# Interface mutations in a minibinder against a DUF4332 domain-containing protein

A histidine stands among leucines at the centre of the binding site on this target, a DUF4332 domain-containing protein from Cyanophyceae. Its ring offers both a packing surface and a hydrogen-bonding partner to an 89-residue minibinder. All structures and binding outcomes described here are computed predictions rather than measurements.

Target sequence: MIYDWSIGDLPGLNKSECAQLQQLGINTTRQLLQIAPDAATKQQLAISLGTKIQYVNKLVALADLSRLAGVGCQYNGLLLHTGIVSVRQLAQMPAHKLHQQLLRLHVATLQRRDLCPDLTQVQSWIKQSQELI

Starting binder sequence: SAEERLRAAFSRLYDSMRARLLKRGVSEKDIPALFIFFVFTVLLFSREPNADPEYKLDFEDDDSDEEIDRKLDRKFVRFAKKRGYDATQ

In the starting model, the binder's second helix crosses this histidine, target His81, and meets it with Phe40, Leu43 and Leu44. The first helix lies along target residues Ala108 to Leu115, while a binder loop reaches target Gly12, Asn14, Tyr55 and Lys58. Each round compares one mutation with the parent, meaning the best design up to that point. Mutations always refer to binder positions.

## The second helix and the adjoining loop

Round 1 concerns L44D, with which the binder is predicted to hold the target more loosely. Leu44, late in the second helix, rests against target Gly77, Leu80 and His81. Aspartate stays near Gly77 and Leu80 and hydrogen-bonds to His81 through its side chain. That bond probably cannot repay the cost of stripping water from a charged group in this largely nonpolar spot. Leucine is retained.

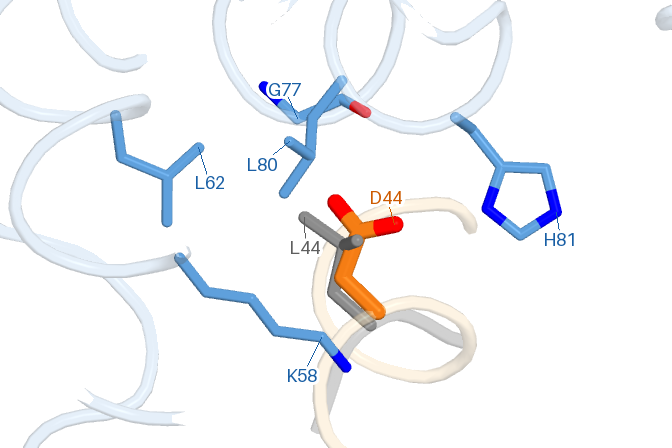
L44D is shown with the old side chain in gray, the new one in orange, and target Lys58, Leu62, Gly77, Leu80 and His81 in blue. Here and below, any dashes link polar atoms that lie close in one sampled model; the discussion ignores those that don't recur across predictions.

In round 2, the I36V variant is predicted to bind about as well as the parent. Ile36, in the second helix, touches target Leu78, His106 and Leu115. The shorter valine keeps only Leu115, while binder Leu44 picks up target Leu62. The full reach of isoleucine appears dispensable, but the parent stands.

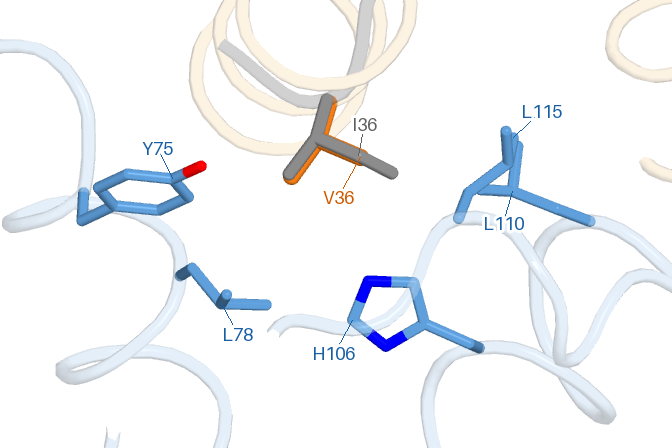
I36V is shown with target Tyr75, Leu78, His106, Leu110 and Leu115.

Round 3, A33Y: a worse binder in the prediction. Ala33, early in the second helix, only grazes target Gln74 and Tyr75. Tyrosine settles against Tyr75, and binder Leu44 again reaches target Leu62. These added contacts do not explain the decline, and the mutation is dropped.

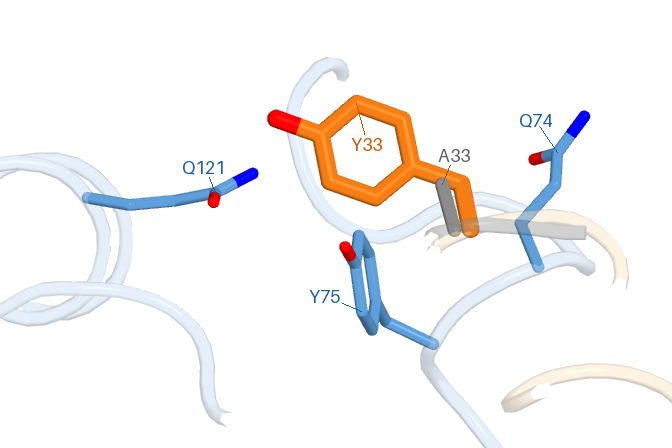
A33Y appears beside target Gln74, Tyr75 and Gln121.

If the parent receives I36T, as in round 4, it is expected to bind just as strongly. Threonine keeps target Leu78 and exchanges His106 and Leu115 for Tyr75, while binder Leu44 gains packing against target Lys58 and Leu62. Together with valine, this suggests that the position accepts smaller branched side chains, even a polar one. Ile36 stays.

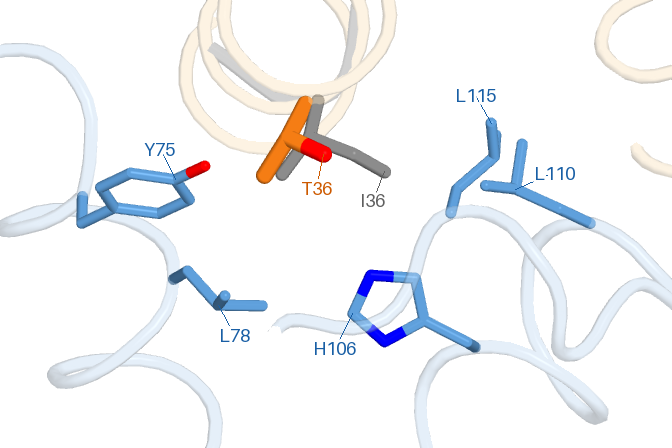
I36T is drawn among target Tyr75, Leu78, His106, Leu110 and Leu115.

As for E48D in round 5, modelled binding matches that of the parent. Glu48, in the loop after the second helix, leans on target Tyr55 and forms a salt bridge with target Lys58. Aspartate preserves both interactions, so the shorter acid seems to reach far enough. Binder Asn50 gains contact with target Tyr55, and binder Arg7 stops packing against target Ala108. The parent is unchanged.

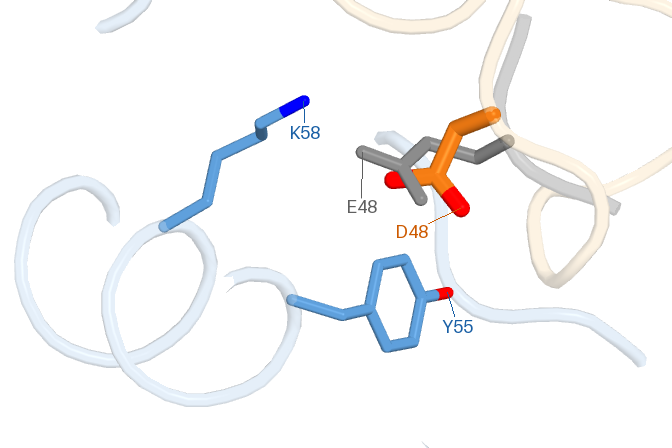
E48D is shown with target Tyr55 and Lys58.

The F37S variant of round 6 is predicted to bind the target better. Phe37, in the second helix, lies against Cys73 and Gln74 in a target loop, whereas serine touches only Gln74. Since less contact accompanies a better outcome, the ring may crowd this loop, with a small polar side chain fitting more easily. F37S is carried forward.

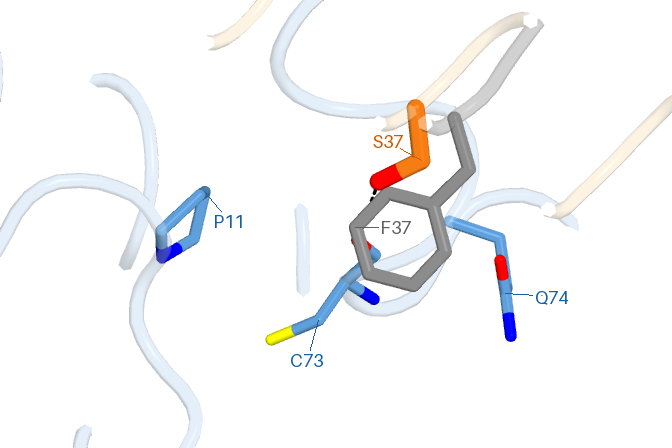
F37S appears with target Pro11, Cys73 and Gln74.

Round 7, S37H: a predicted loss of binding relative to the new parent. Histidine keeps target Gln74, restores packing against Cys73 and hydrogen-bonds to its backbone, while binder Phe45 loses target Leu59. Both rings tried here fare worse than serine, which points to bulk as the likely liability, even when the ring is polar. Ser37 remains.

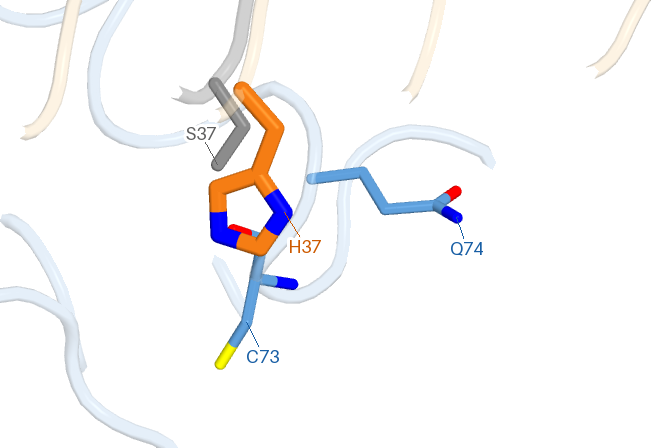
S37H is drawn beside target Cys73 and Gln74.

## The paired helices

With R7P in round 8, the binder is expected to hold the target more strongly. Arg7, in the first helix, hydrogen-bonds to the backbone of target Ala108 and lies along Ala108, Thr109, Leu110 and Gln111. Proline keeps only Thr109 and Gln111, and binder Val39 loses target Leu110. The contacts do not account for the gain, and proline usually strains a helix. Removing a flexible, positively charged side chain near target Arg112 is one possible benefit. R7P joins F37S in the parent.

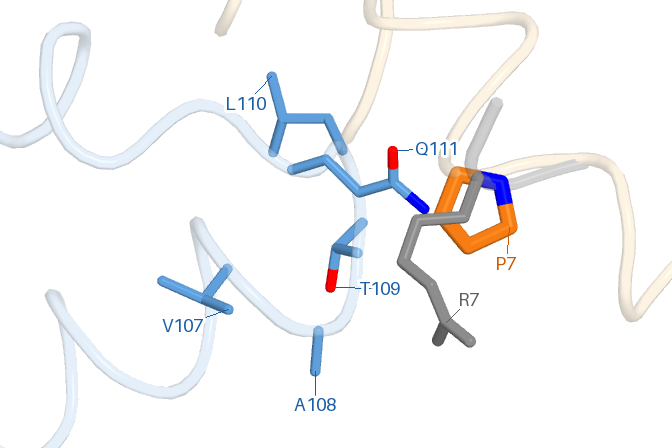
R7P is shown with target Val107, Ala108, Thr109, Leu110 and Gln111.

Round 9 turns to A33W, which leaves predicted binding much like the parent's. Alanine now touches target Gln74 and Tyr75, as does tryptophan. With the larger residue, binder Ser37 loses target Gln74 and a hydrogen bond it makes in this parent to the Cys73 backbone, and binder Ser11 loses its backbone hydrogen bond to target Arg112. Size alone therefore seems not to explain the tyrosine result, although the parents differ. Ala33 is kept.

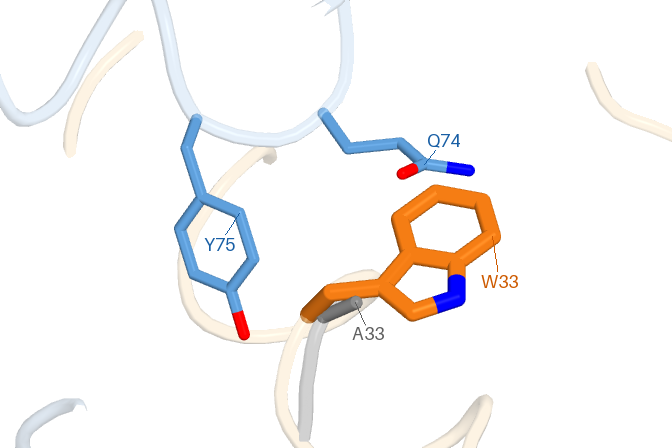
A33W appears next to target Gln74 and Tyr75.

In round 10, the V42I variant is computed to bind about equally well. Position 42 belongs to the second helix, but neither valine nor isoleucine makes lasting contact with the target. A conservative change off the binding face plausibly has little to act on, and it is not adopted.

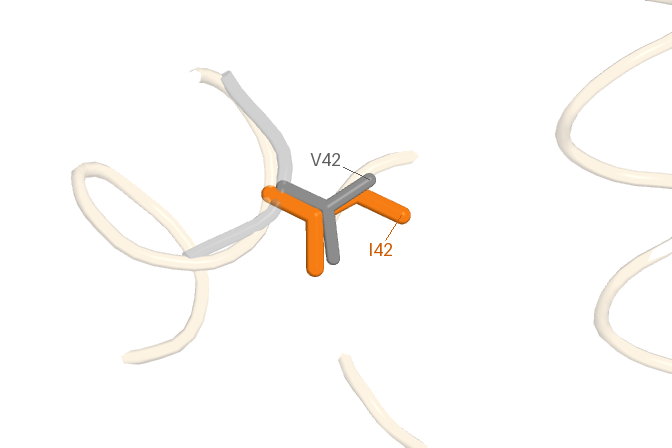
V42I is shown with no target residue close enough to be drawn.

Round 11, A8E: no appreciable change in predicted binding. Ala8, in the first helix, merely brushes target Gln111, and glutamate does no more. The added charge finds no partner on the target and probably remains in solvent. The parent keeps alanine.

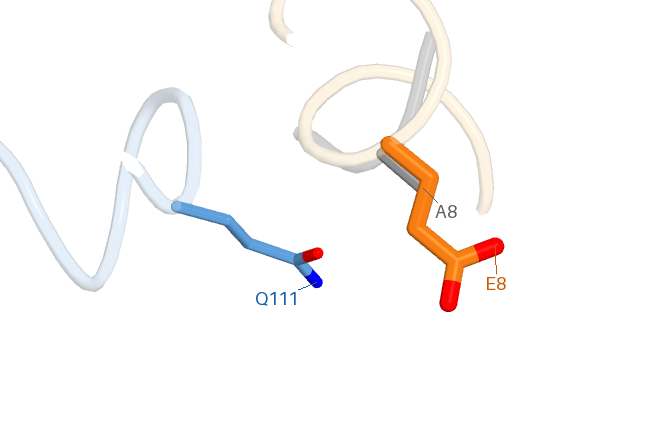
A8E is drawn with target Gln111.

## The middle of the second helix

If F40Y is introduced, as in round 12, the binder is expected to bind as strongly as before. Phe40 sits among target Gly77, Leu78, His81, Leu105 and Thr109. Tyrosine keeps all these neighbours, and binder Val39 regains target Leu110. The shared aromatic ring appears to do the work, with the hydroxyl accommodated but adding no clear benefit. Phe40 stays.

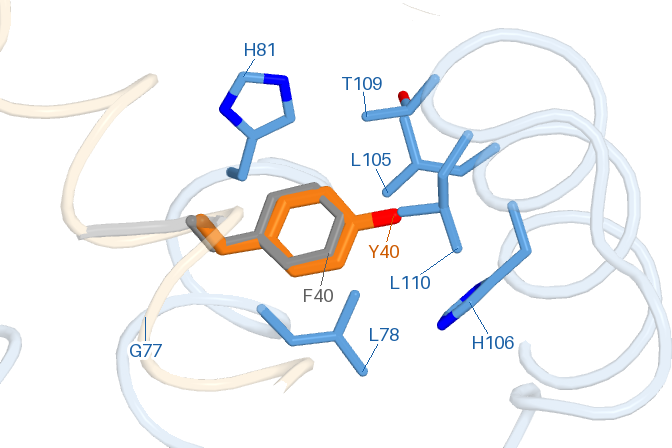
F40Y is shown among target Gly77, Leu78, His81, Leu105, His106, Thr109 and Leu110.

For T41M in round 13, modelled binding is similar to the parent's. Thr41 touches target Pro11, and methionine extends beyond it to Leu62 and Gly77. The binder's own Tyr55, in a loop, also comes against target Pro11. The broader contact brings no advantage, perhaps because ordering a flexible side chain offsets it, and the mutation is set aside.

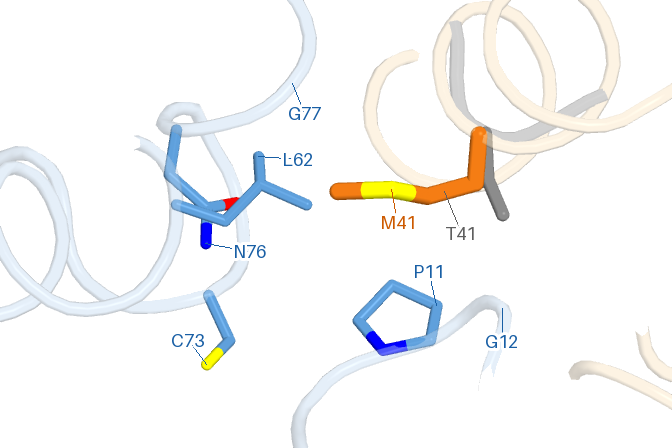
T41M appears with target Pro11, Gly12, Leu62, Cys73, Asn76 and Gly77.

The T41S variant of round 14 is predicted to bind better. Serine, which lacks the methyl group of threonine, still touches target Pro11, and binder Tyr55 again gains that residue. Methionine produces the same Tyr55 contact without a benefit, so this contact is not a sufficient explanation. The smallest of the three side chains may simply let the helix sit more comfortably. The parent becomes R7P+F37S+T41S.

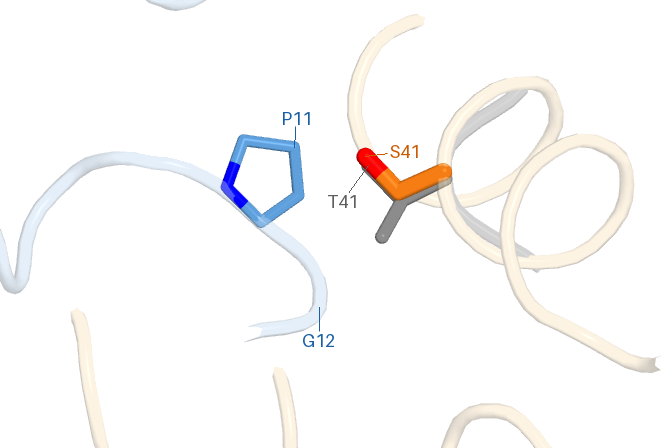
T41S is drawn beside target Pro11 and Gly12.

## Helix contacts around target Gln111, Arg112 and His81

Round 15, S11V: a weaker binder by prediction. Ser11, in the first helix, lies against target Arg112 and hydrogen-bonds to it through the binder backbone. Valine gives up both interactions and touches target Leu110 instead. Binder Phe40 loses target Gly77, although binder Val39 gains Leu110 and binder Arg83 bonds to the backbone of target Asp9. The branched side chain may disturb how the helix seats against Arg112. Serine is retained.

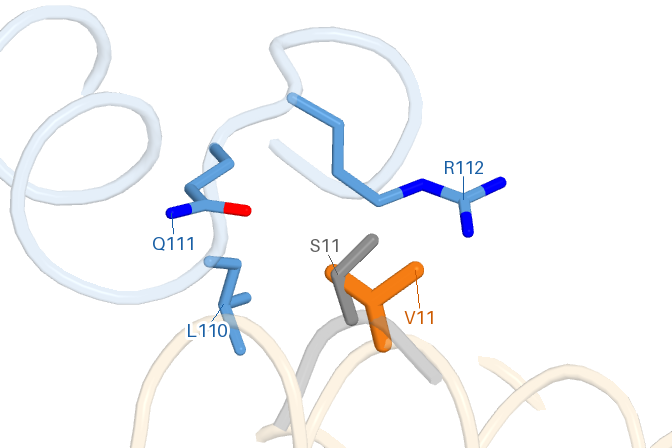
S11V is shown with target Leu110, Gln111 and Arg112.

Given S11A in round 16, the binder is expected to bind just as strongly as the parent. Alanine also lacks the backbone hydrogen bond but stays packed against target Arg112. Set beside valine, this suggests that small size and close approach to Arg112 matter more than the bond. The parent is unchanged.

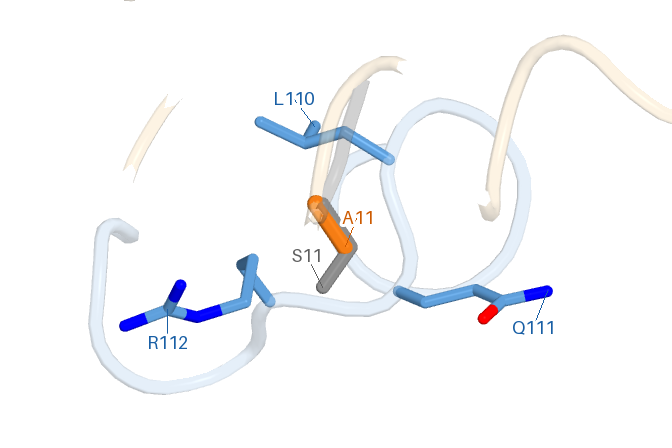
S11A appears beside target Leu110, Gln111 and Arg112.

Round 17 concerns L44T, for which predicted binding is about level with the parent's. Threonine keeps the backbone hydrogen bond to target Lys58, but trades leucine's packing against Gly77, Leu80 and His81 for packing against Lys58 and a hydrogen bond to His81. Binder Leu43 also loses His81. Aspartate bonds to the same histidine in an earlier parent yet fares worse, so charge seems a likelier cause of that penalty than the absence of leucine. Leu44 stays.

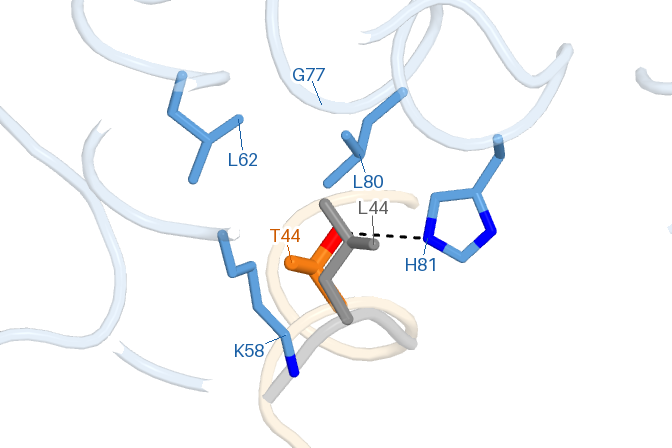
L44T is drawn with target Lys58, Leu62, Gly77, Leu80 and His81.

In round 18, the A8R variant is modelled to bind about as well as the parent. Arginine turns alanine's glancing approach to target Gln111 into steady packing, without evident benefit. This peripheral position appears to tolerate either charge, and alanine is kept.

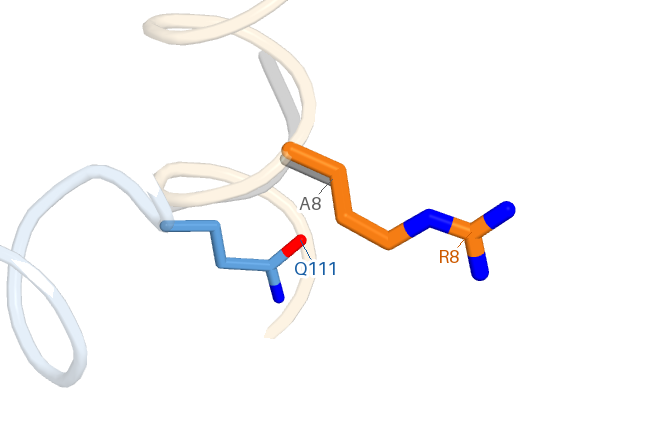
A8R is shown next to target Gln111.

## The whole interface

The best design is R7P+F37S+T41S. It is predicted to bind far better than the starting design, and its interface is modelled with confidence.

Final binder sequence: SAEERLPAAFSRLYDSMRARLLKRGVSEKDIPALFISFVFSVLLFSREPNADPEYKLDFEDDDSDEEIDRKLDRKFVRFAKKRGYDATQ

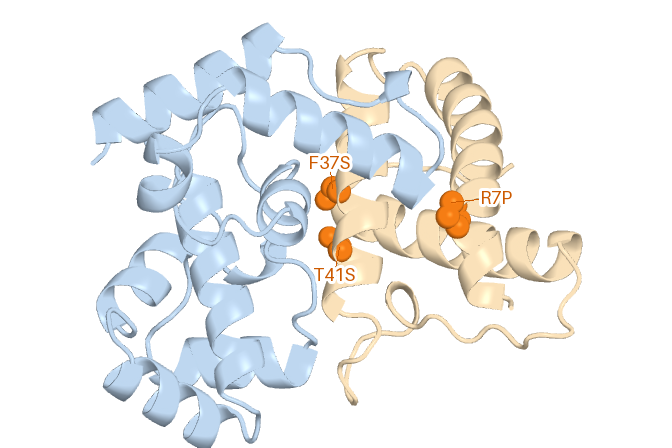
The final complex is shown with the target in pale blue, the binder in pale orange, and side chains that differ from the start as orange spheres.

The predictions favor a hydrophobic helix face across the centre of the site. An aromatic ring at binder position 40, phenylalanine or tyrosine, covers target Leu78, His81 and Leu105. An uncharged residue at 44, leucine or threonine, sits beside target His81, and position 36 accepts isoleucine, valine or threonine. Binder Phe45 fills the patch around target Pro11 and Leu62, while binder Phe10, Tyr14 and Phe35 together cover target Leu110 and Leu115. At the edges, either acid at 48 pairs with target Lys58, and binder Asp15 pairs with target Arg112. The roles of positions 10, 14, 15, 35 and 45 rest on modelled contacts alone, since none is mutated.

Beside this face, the predictions favor compact side chains: serine at 37 against target Cys73 and Gln74, serine at 41 against target Pro11, serine or alanine at 11 against target Arg112, and proline over arginine at 7. They disfavor aspartate at 44, rings at 37, valine at 11 and, for unclear reasons, tyrosine at 33. Larger side chains that add contacts bring no predicted gain in this series, and each predicted improvement comes from a smaller residue where a binder helix passes close to a target loop.